# A nanobody against the arginine-lined helix of an ArsR family regulator

The feature to notice first at this site is an arginine in the middle of an exposed target helix. It carries a full positive charge, and its long side chain can also lie against neighbouring groups, so a binder has to satisfy both. The target is an ArsR family transcriptional regulator from Thermofilaceae, possibly one domain of the full protein; the family is best known for DNA-binding repressors, many of which sense metals. The binder is a nanobody. Everything below, structures and binding outcomes alike, is computed; nothing has been measured.

Target sequence: MRAGGSYSASDDIEEEFASLVPRRSQGYLRVFVFFVKKYLEDPSQAFSAYAVEKEVASVSRARPILDWLARKGYLKVVEAGPVTYYRLNTEKRIVRLILDLFKQS

Starting binder sequence: EVKLVESGGGLVQPGGSLRLSCAASGSTSSIWIMGWYRQTPGKQRDLVADITTGGFTVYGDSVKGRFTISRDNTKNTVYLQMNSLKPEDTAVYYCYGETISDIEYWGQGTQVTVSS

Backbone model:
């Protein structure tokens, strides 16, 4: 994404989506979009709740959000003993549509 | 209307490879997902692989790591590279296309037989 004196179409798409949800629900959107953007960088990436909390500034407690997104099918759990990792569920139809949208932005 | 035409099926030894192709013609700009299903007698069609216009893929569990789907949007053609074929891959393979509005198009099917 470009910084400085121009806008990013991907950032514009995220902000448009954020306007559709109540403030208290925006963390769910921000975490989901984080996974979308990370997948576009490298499809093999998976993240723990700790990593999400460090990278998504508006989210202080990621585990409930991650577990909810996994229950709804937007993320997959990559189970690993005492630490749970999550990655984007690219088998879900709406996730695939969102990926196409963000790629073209 | 969309027409899907498959090619590339046949008989192959276990461990061998085949490449399937499927060309779409007609109102192809509406086709978001293209891919392949397979069917053995008495069973439902199972997803083998599909791919979006943007290149995002889904694979059936039994083919992950052995099959690769790709798509040429300029030719409206999808390809399935099938490596390390096993007898259980024997089936009729159907090309499949789908619009965002859930309209589905199916090819006529091509037989793949893996036998020693």
């Amino acid at each position: 994404m470009r910084a400085g004196g121009s806008y990013s179409a991907s950032d514009d798409i995220e902000e448009e989506f954020a306007s559709l949800v109540p403030r208290r629900s925006q963390g769910y959107l921000r975490v989901f979009v984080f996974f979308v953007k990370k997948y576009l960088e490298d499809p093999s990436q998976a993240f723990s709740a700790y990593a999400v909390e460090k990278e998504v500034a508006s989210v202080s407690r990621a585990r409930p959000i991650l577990d909810w997104l996994a229950r709804k099918g937007y993320l997959k759990v990559v189970e690993a003993g005492p630490v749970t990792y999550y990655r984007l569920n690219t088998e879900k139809r709406i996730v695939r549509l969102i990926l196409d949208l963000f790629k073209q932005s | 209307e969309v027409k899907l035409v498959e090619s590339g099926g046949g008989l192959v030894q276990p461990g061998g490879s085949l490449r399937l192709s499927c060309a779409a013609s007609g109102s192809t700009s509406s086709i978001w997902i293209m891919g392949w299903y397979r069917q053995t007698p008495g069973k439902q069609r199972d997803l083998v692989a599909d791919i979006t216009t943007g290149g995002f893929t889904v694979y059936g569990d039994s083919v992950k790591g052995r099959f690769t789907i790709s798509r040429d949007n300029t030719k409206n053609t999808v390809y399935l590279q099938m490596n390390s074929l096993k007898p259980e891959d024997t089936a009729v393979y159907y090309c499949y296309g789908e619009t965002i509005s859930d309209i589905e198009y199916w090819g006529q099917g091509t037989q793949v037989t893996v036998s020693s």

Residues are numbered sequentially along each chain, not by an antibody scheme. The arginine is target R96. Its helix also presents R93, L97, L99, D100 and K103, with T90 and E91 in the loop before it and Y39 and L40 on another helix.

In the starting model, binder CDR2 does much of the work. D50 forms a salt bridge with R96, T52 hydrogen-bonds to D100, and the G54 backbone hydrogen-bonds to D100 and K103. F56 lies against Y39, L40, L99, D100 and K103, while V58 sits on E91 and R96. From CDR1, W32 covers R93, R96 and L97. In CDR3, E98 and D102 both form salt bridges with R93. This design is the first baseline.

## I51T/G54D/F56Y

As a result of I51T/G54D/F56Y, predicted affinity toward the target is lost, and by a large margin. All three mutations are in CDR2. I51 only grazes R96, but G54 and F56 are central contacts, and the model offers no reliable placement for the new side chains. One plausible factor is the negative charge of D54 arriving near target D100. The three changes come together, so the blame cannot be divided. The baseline is unchanged.

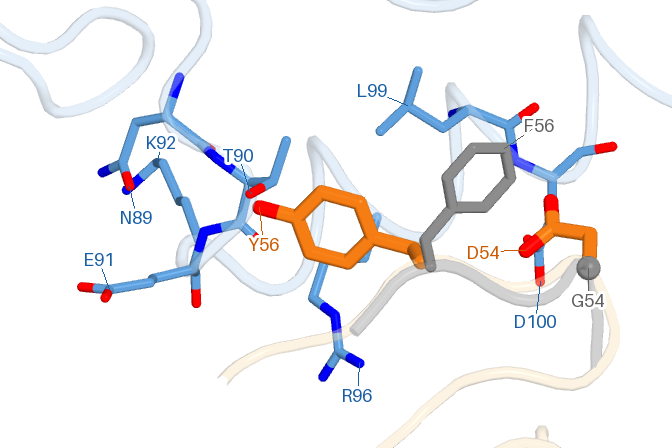
Close-up of F56Y and G54D laid onto the earlier design's pose, with old side chains gray, new ones orange, and target residues including E91, R96, L99 and D100 blue. These views use one predicted model apiece and draw its polar contacts as dashes; the discussion ignores those that don't recur across predictions.

## V58A

The candidate carrying V58A is predicted to outperform the baseline in binding the target. V58, late in CDR2, rests on E91 and R96; A58 keeps only light contact with them and with T90. Elsewhere, F56 now lies against R96, but its backbone hydrogen bond to R96 disappears, as do the T99 backbone hydrogen bond to R93 and the W32 contact with R96. The smaller side chain may give F56 room to reach R96, though the contact tally alone does not explain the gain. V58A is carried forward.

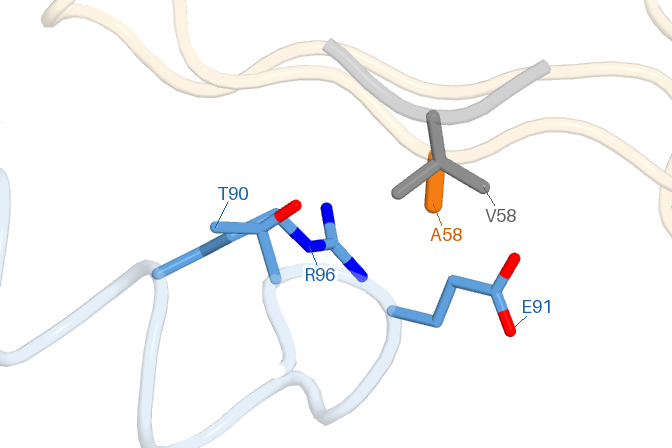
Close-up of V58A beside target residues T90, E91 and R96.

## T52Y

It is binding to the target that is assessed for the T52Y variant, and it is predicted to bind far less strongly than the baseline. T52, in CDR2, touches R96 and D100 and hydrogen-bonds to D100. With tyrosine there, the model settles on no trustworthy pose. The likely problem is size: a bulky ring replaces a small side chain in a position already in close contact with the helix. The baseline stays with V58A.

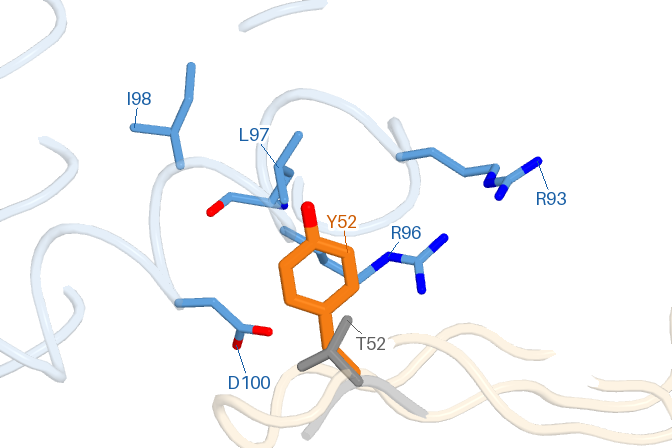
Close-up of T52Y, laid onto the earlier design's pose, near target residues R93, R96, L97 and D100.

## T52Y/T57S/A58D

As a result of T52Y/T57S/A58D, predicted affinity is again lost by a large margin. T57 and A58 make only light contacts, T57 with T90 and R96, A58 with those two and E91. No dependable pose emerges for the candidate. T52Y alone already carries a large predicted penalty, which may account for this one; D58 would also bring negative charge near target E91, but its own effect is not isolated. The baseline is kept.

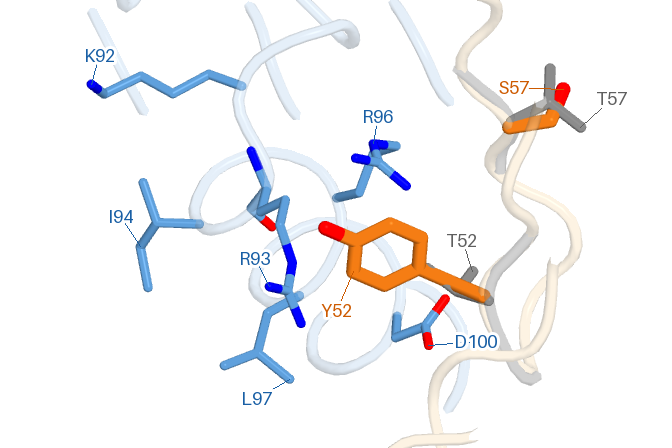
Close-up of T52Y and T57S, laid onto the earlier design's pose, near target residues R93, R96, L97 and D100.

## F56V

The candidate carrying F56V is predicted to underperform the baseline by a wide margin. F56, in CDR2, reaches more of the target than any other binder residue here: Y39, L40, R96, L99, D100 and K103. Valine is hydrophobic too, but smaller and not aromatic, so it probably cannot cover the same surface. The model gives no confident arrangement for it. F56 stays in the baseline.

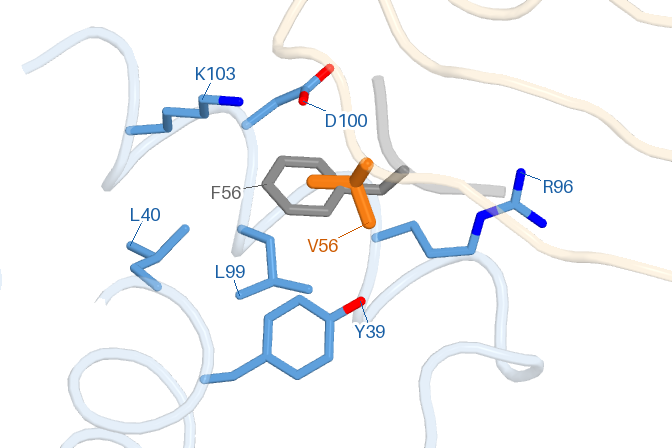
Close-up of F56V among target residues Y39, L40, R96, L99, D100 and K103.

## G54T

Binding to the target is assessed for the G54T variant, which is predicted to bind less strongly than the baseline. The backbone at this CDR2 position still hydrogen-bonds to D100 and K103. The threonine side chain adds its own hydrogen bond to D100 and contacts with D100, K103 and Q104, and A58 now sits against R96. On paper the interface grows, so the contacts do not explain the loss. The glycine is retained.

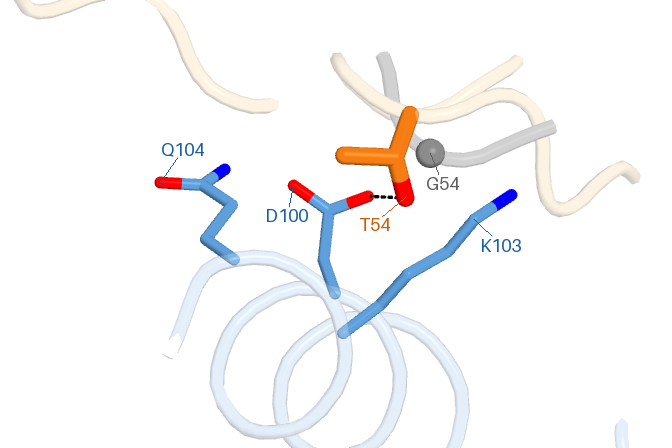
Close-up of G54T beside target residues D100, K103 and Q104.

## T53S

As a result of T53S, predicted affinity is neither gained nor lost. T53, in CDR2, has only a glancing contact with D100, and S53 has the same. Both side chains are small and carry a hydroxyl, so a near-identical result is unsurprising. The mutation is not carried forward.

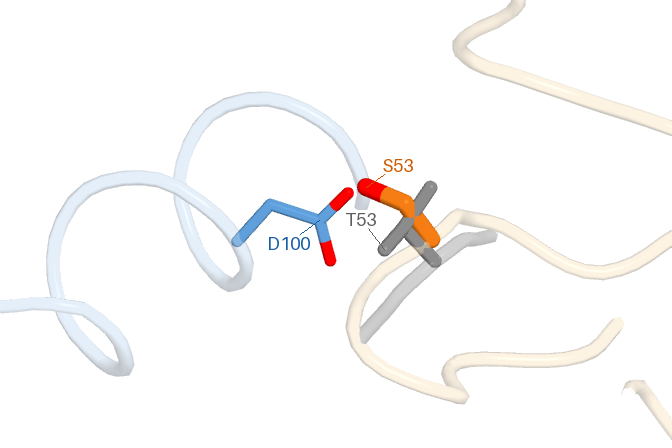
Close-up of T53S near target residue D100.

## D50Y/G54I/G55R

The candidate carrying D50Y/G54I/G55R is predicted to underperform the baseline by a wide margin. D50, at the start of CDR2, holds a salt bridge with R96, G54 supplies backbone hydrogen bonds to D100 and K103, and G55 lightly touches D100. No reliable pose is found for the replacements. Tyrosine cannot supply the negative charge that pairs with R96, a likely contributor, but the three effects cannot be separated. The baseline stands.

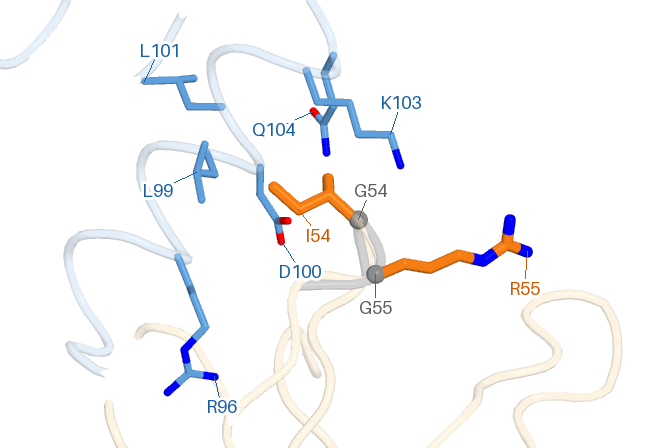
Close-up of G54I and G55R, laid onto the earlier design's pose, near target residues R96, D100, K103 and Q104.

## F56Y

Binding to the target is assessed for the F56Y variant, now as a single mutation, and it is predicted to bind less strongly than the baseline. Tyrosine keeps the ring and its contacts with Y39, R96, L99, D100 and K103, but contact with L40 is lost. The added hydroxyl may be poorly suited to a partly greasy surface. Phenylalanine is kept.

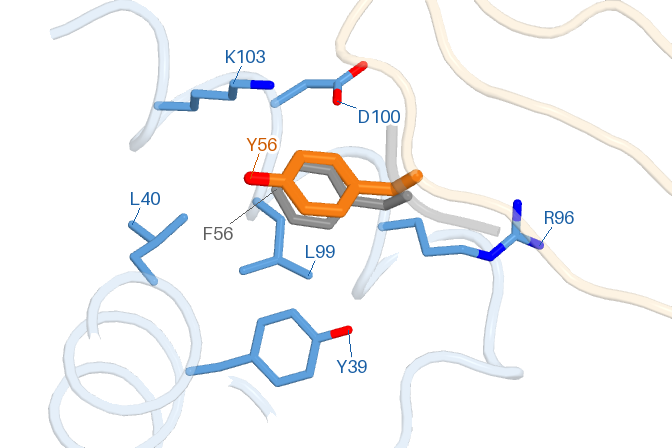
Close-up of F56Y among target residues Y39, L40, R96, L99, D100 and K103.

## W32Y

As a result of W32Y, predicted affinity is neither gained nor lost. In the current baseline, W32 in CDR1 rests on L97, and Y32 does the same. I33 also comes to lie on L97, and the T53 backbone gains a hydrogen bond to D100. One aromatic ring seems able to stand in for the other. Tryptophan stays in the baseline.

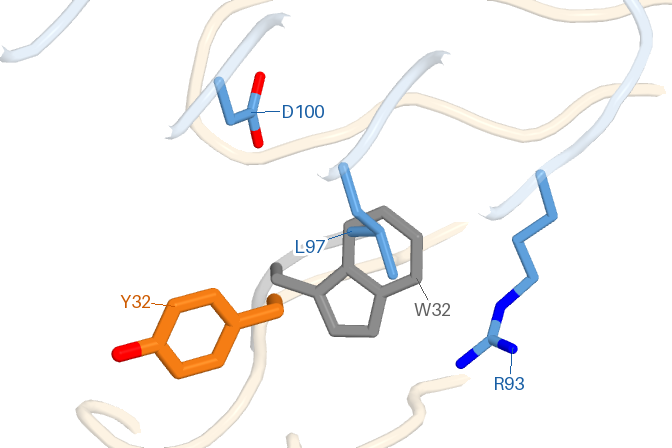
Close-up of W32Y near target residues R93, L97 and D100.

## Y96W

The candidate carrying Y96W is predicted to outperform the baseline. This CDR3 residue only brushes R93 as tyrosine; as tryptophan it lies firmly against it, plausibly because the larger aromatic surface suits the long arginine side chain. Around it, Y37 gains a hydrogen bond to R93, D50 adds a salt bridge with R93, and the F56 backbone hydrogen bond to R96 returns. The E98 salt bridge with R93 is lost. Y96W joins V58A in the baseline.

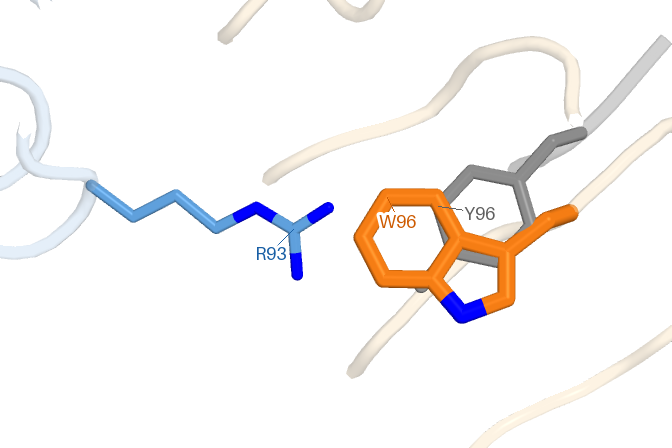
Close-up of Y96W against target residue R93.

## G54R

Binding to the target is assessed for the G54R variant, which is predicted to bind far less strongly than the baseline. R54 spreads over D100, K103, Q104 and S105, and its side chain hydrogen-bonds to the backbone of K103, but the glycine's backbone hydrogen bonds to D100 and K103 are gone. A large, positively charged side chain next to K103 is a plausible liability. G54 remains.

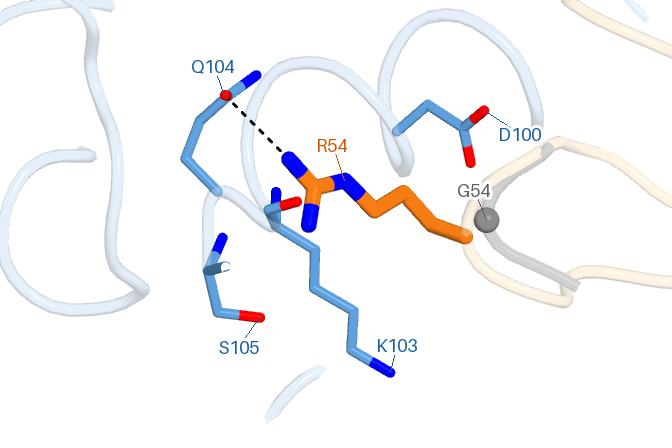
Close-up of G54R near target residues D100, K103, Q104 and S105.

## W32Y/T52N/G55L

As a result of W32Y/T52N/G55L, predicted affinity is lost by a large margin. W32 now contacts R93 and L97, T52 holds its hydrogen bond to D100, and G55 just reaches D100. The model yields no confident pose for the new trio. W32Y alone was neutral against the previous baseline, so suspicion shifts towards T52N and G55L, without separating them or excluding a combined effect. None is kept.

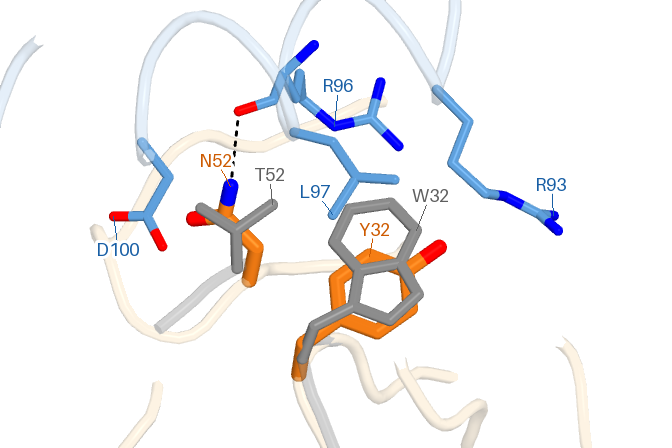
Close-up of W32Y and T52N near target residues R93, R96, L97 and D100.

## D50N

The candidate carrying D50N is predicted to underperform the baseline by a wide margin. D50 forms salt bridges with both R93 and R96. Asparagine is close to aspartate in size but uncharged, so the loss most likely reflects the missing negative charge between two arginines. No dependable pose is found. D50 stays.

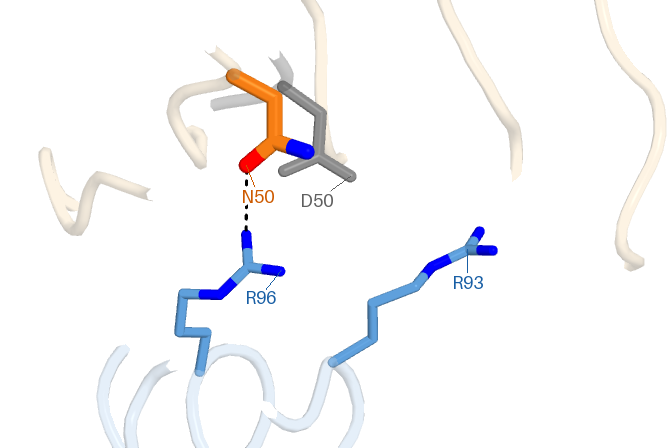
Close-up of D50N near target residues R93 and R96.

## T52D

Binding to the target is assessed for the T52D variant, which is predicted to bind far less strongly than the baseline. T52 touches R96 and hydrogen-bonds to D100. Aspartate might be expected to welcome R96, but it also sets a negative charge beside the acidic D100, and that repulsion may dominate. The pose is not trustworthy. Threonine is kept.

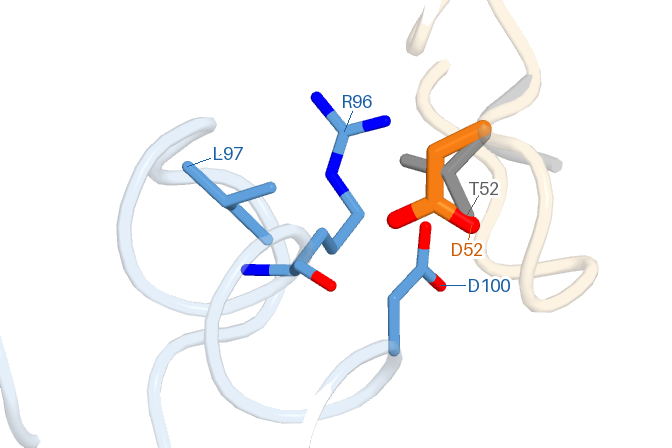
Close-up of T52D, laid onto the earlier design's pose, near target residues R96, L97 and D100.

## G55T

As a result of G55T, predicted affinity is lost, though less drastically than with T52D. G55, in CDR2, lightly touches D100; T55 does the same and also grazes K103. Nothing in these contacts accounts for the drop. The glycine stays in the baseline.

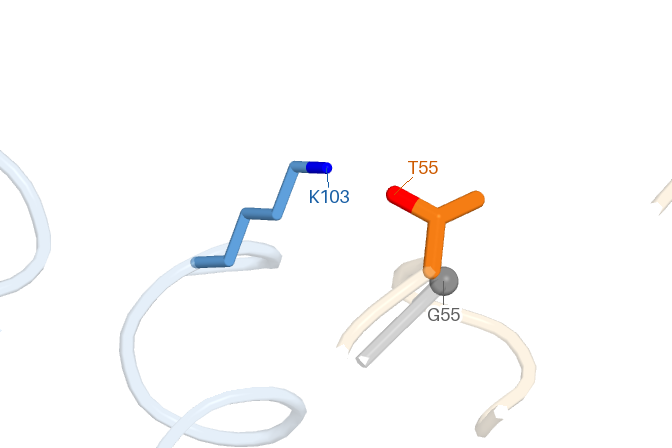
Close-up of G55T near target residue K103.

## T53R/T57Y/D102E

The candidate carrying T53R/T57Y/D102E is predicted to outperform the baseline. The local contacts hardly show why: T53 gives up a hydrogen bond to D100 and R53 only skims that residue, Y57 touches T90 and R96 as lightly as T57 did, and neither D102 nor E102 has a lasting target contact. Positive charge near D100 may help, but no single mutation can be credited. All three are carried forward.

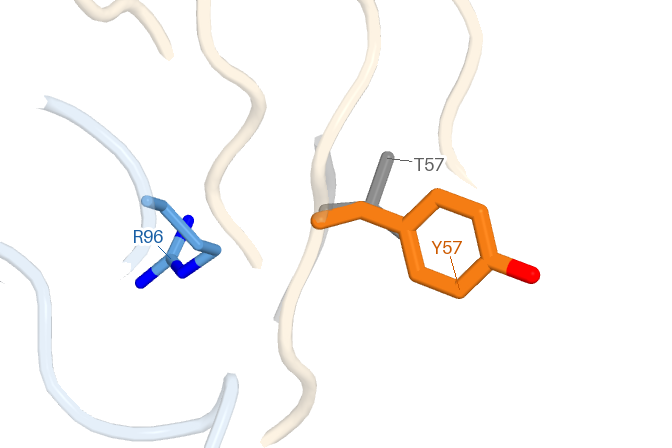
Close-up of T57Y near target residue R96.

## W32T

Binding to the target is assessed for the W32T variant, which is predicted to bind as strongly as the baseline. The tryptophan's contacts with R93 and L97 shrink to a light touch on L97 and D100, while the R53 backbone gains a hydrogen bond to D100. That gain may offset the lost aromatic surface. W32 is retained.

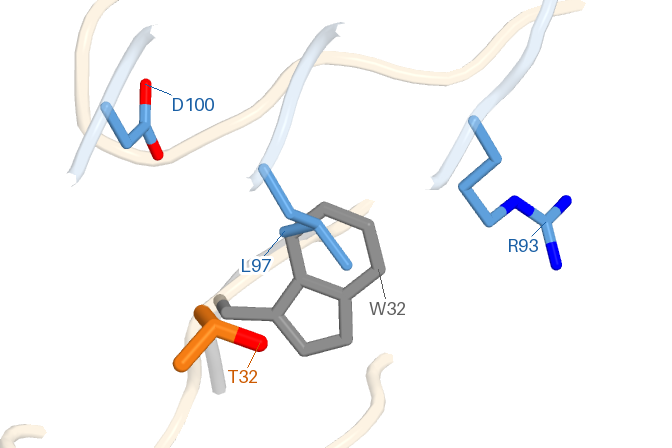
Close-up of W32T near target residues R93, L97 and D100.

## E98S

As a result of E98S, predicted affinity is neither gained nor lost. In this baseline E98, in CDR3, only brushes R93, and S98 has no lasting target contact. With D50 already pairing with R93, the second acid may be dispensable. The baseline keeps E98.

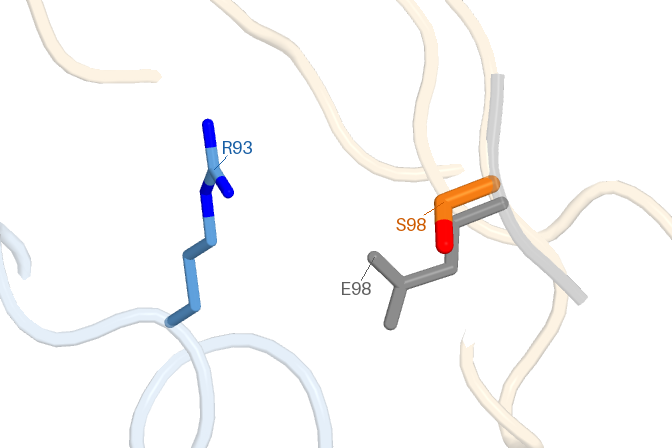
Close-up of E98S near target residue R93.

## The final design

The best design overall carries V58A, Y96W and T53R/T57Y/D102E, and is predicted to bind far more strongly than the start. Confidence in its modelled interface is moderate.

Final binder sequence: EVKLVESGGGLVQPGGSLRLSCAASGSTSSIWIMGWYRQTPGKQRDLVADITRGGFYAYGDSVKGRFTISRDNTKNTVYLQMNSLKPEDTAVYYCWGETISEIEYWGQGTQVTVSS

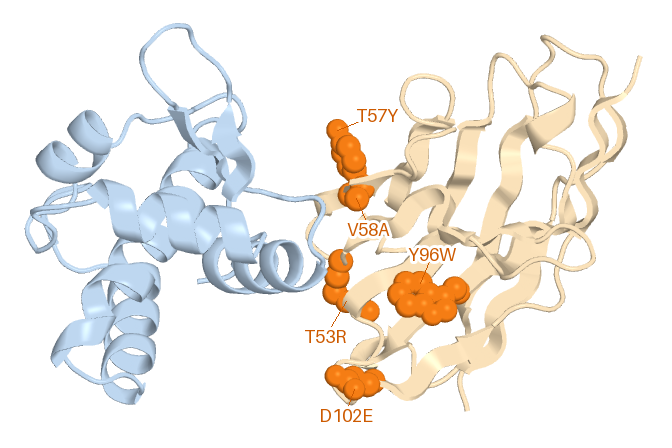
The whole final complex, with the target pale blue, the binder pale orange, and the side chains that differ from the start as orange spheres.

## What this target wants from a binder

The predictions favor a negative charge facing the arginine pair. Binder D50 bridges R93 and R96, and even the uncharged near-match asparagine fails there. They also favor phenylalanine at position 56, spread over Y39, L40, R96, L99, D100 and K103: tyrosine is weaker and valine much weaker. Tryptophan at 96 is favored over tyrosine, set against R93.

Position 52 calls for a small, uncharged, polar side chain that can hydrogen-bond to D100. Threonine serves, while tyrosine and aspartate each fail badly; asparagine was tried only in company. Position 54 favors glycine, whose backbone hydrogen-bonds to D100 and K103, and extra side-chain contacts do not compensate. Glycine is also preferred to threonine at 55, for reasons the contacts leave open. At 58, alanine is preferred to valine.

Other positions are more forgiving. At 32, tyrosine and threonine each match tryptophan when tried alone, and losing the acid at 98 costs nothing once D50 reaches R93. Serine matches threonine at 53, while arginine there is supported only as part of a group with T57Y and D102E.

What the predictions advise against is bulk at 52 or 54, added negative charge close to D100, and any loss of the acid at 50. They also caution against judging a mutation by its number of contacts: G54T and G54R both touch more of the target and are still predicted to bind less well.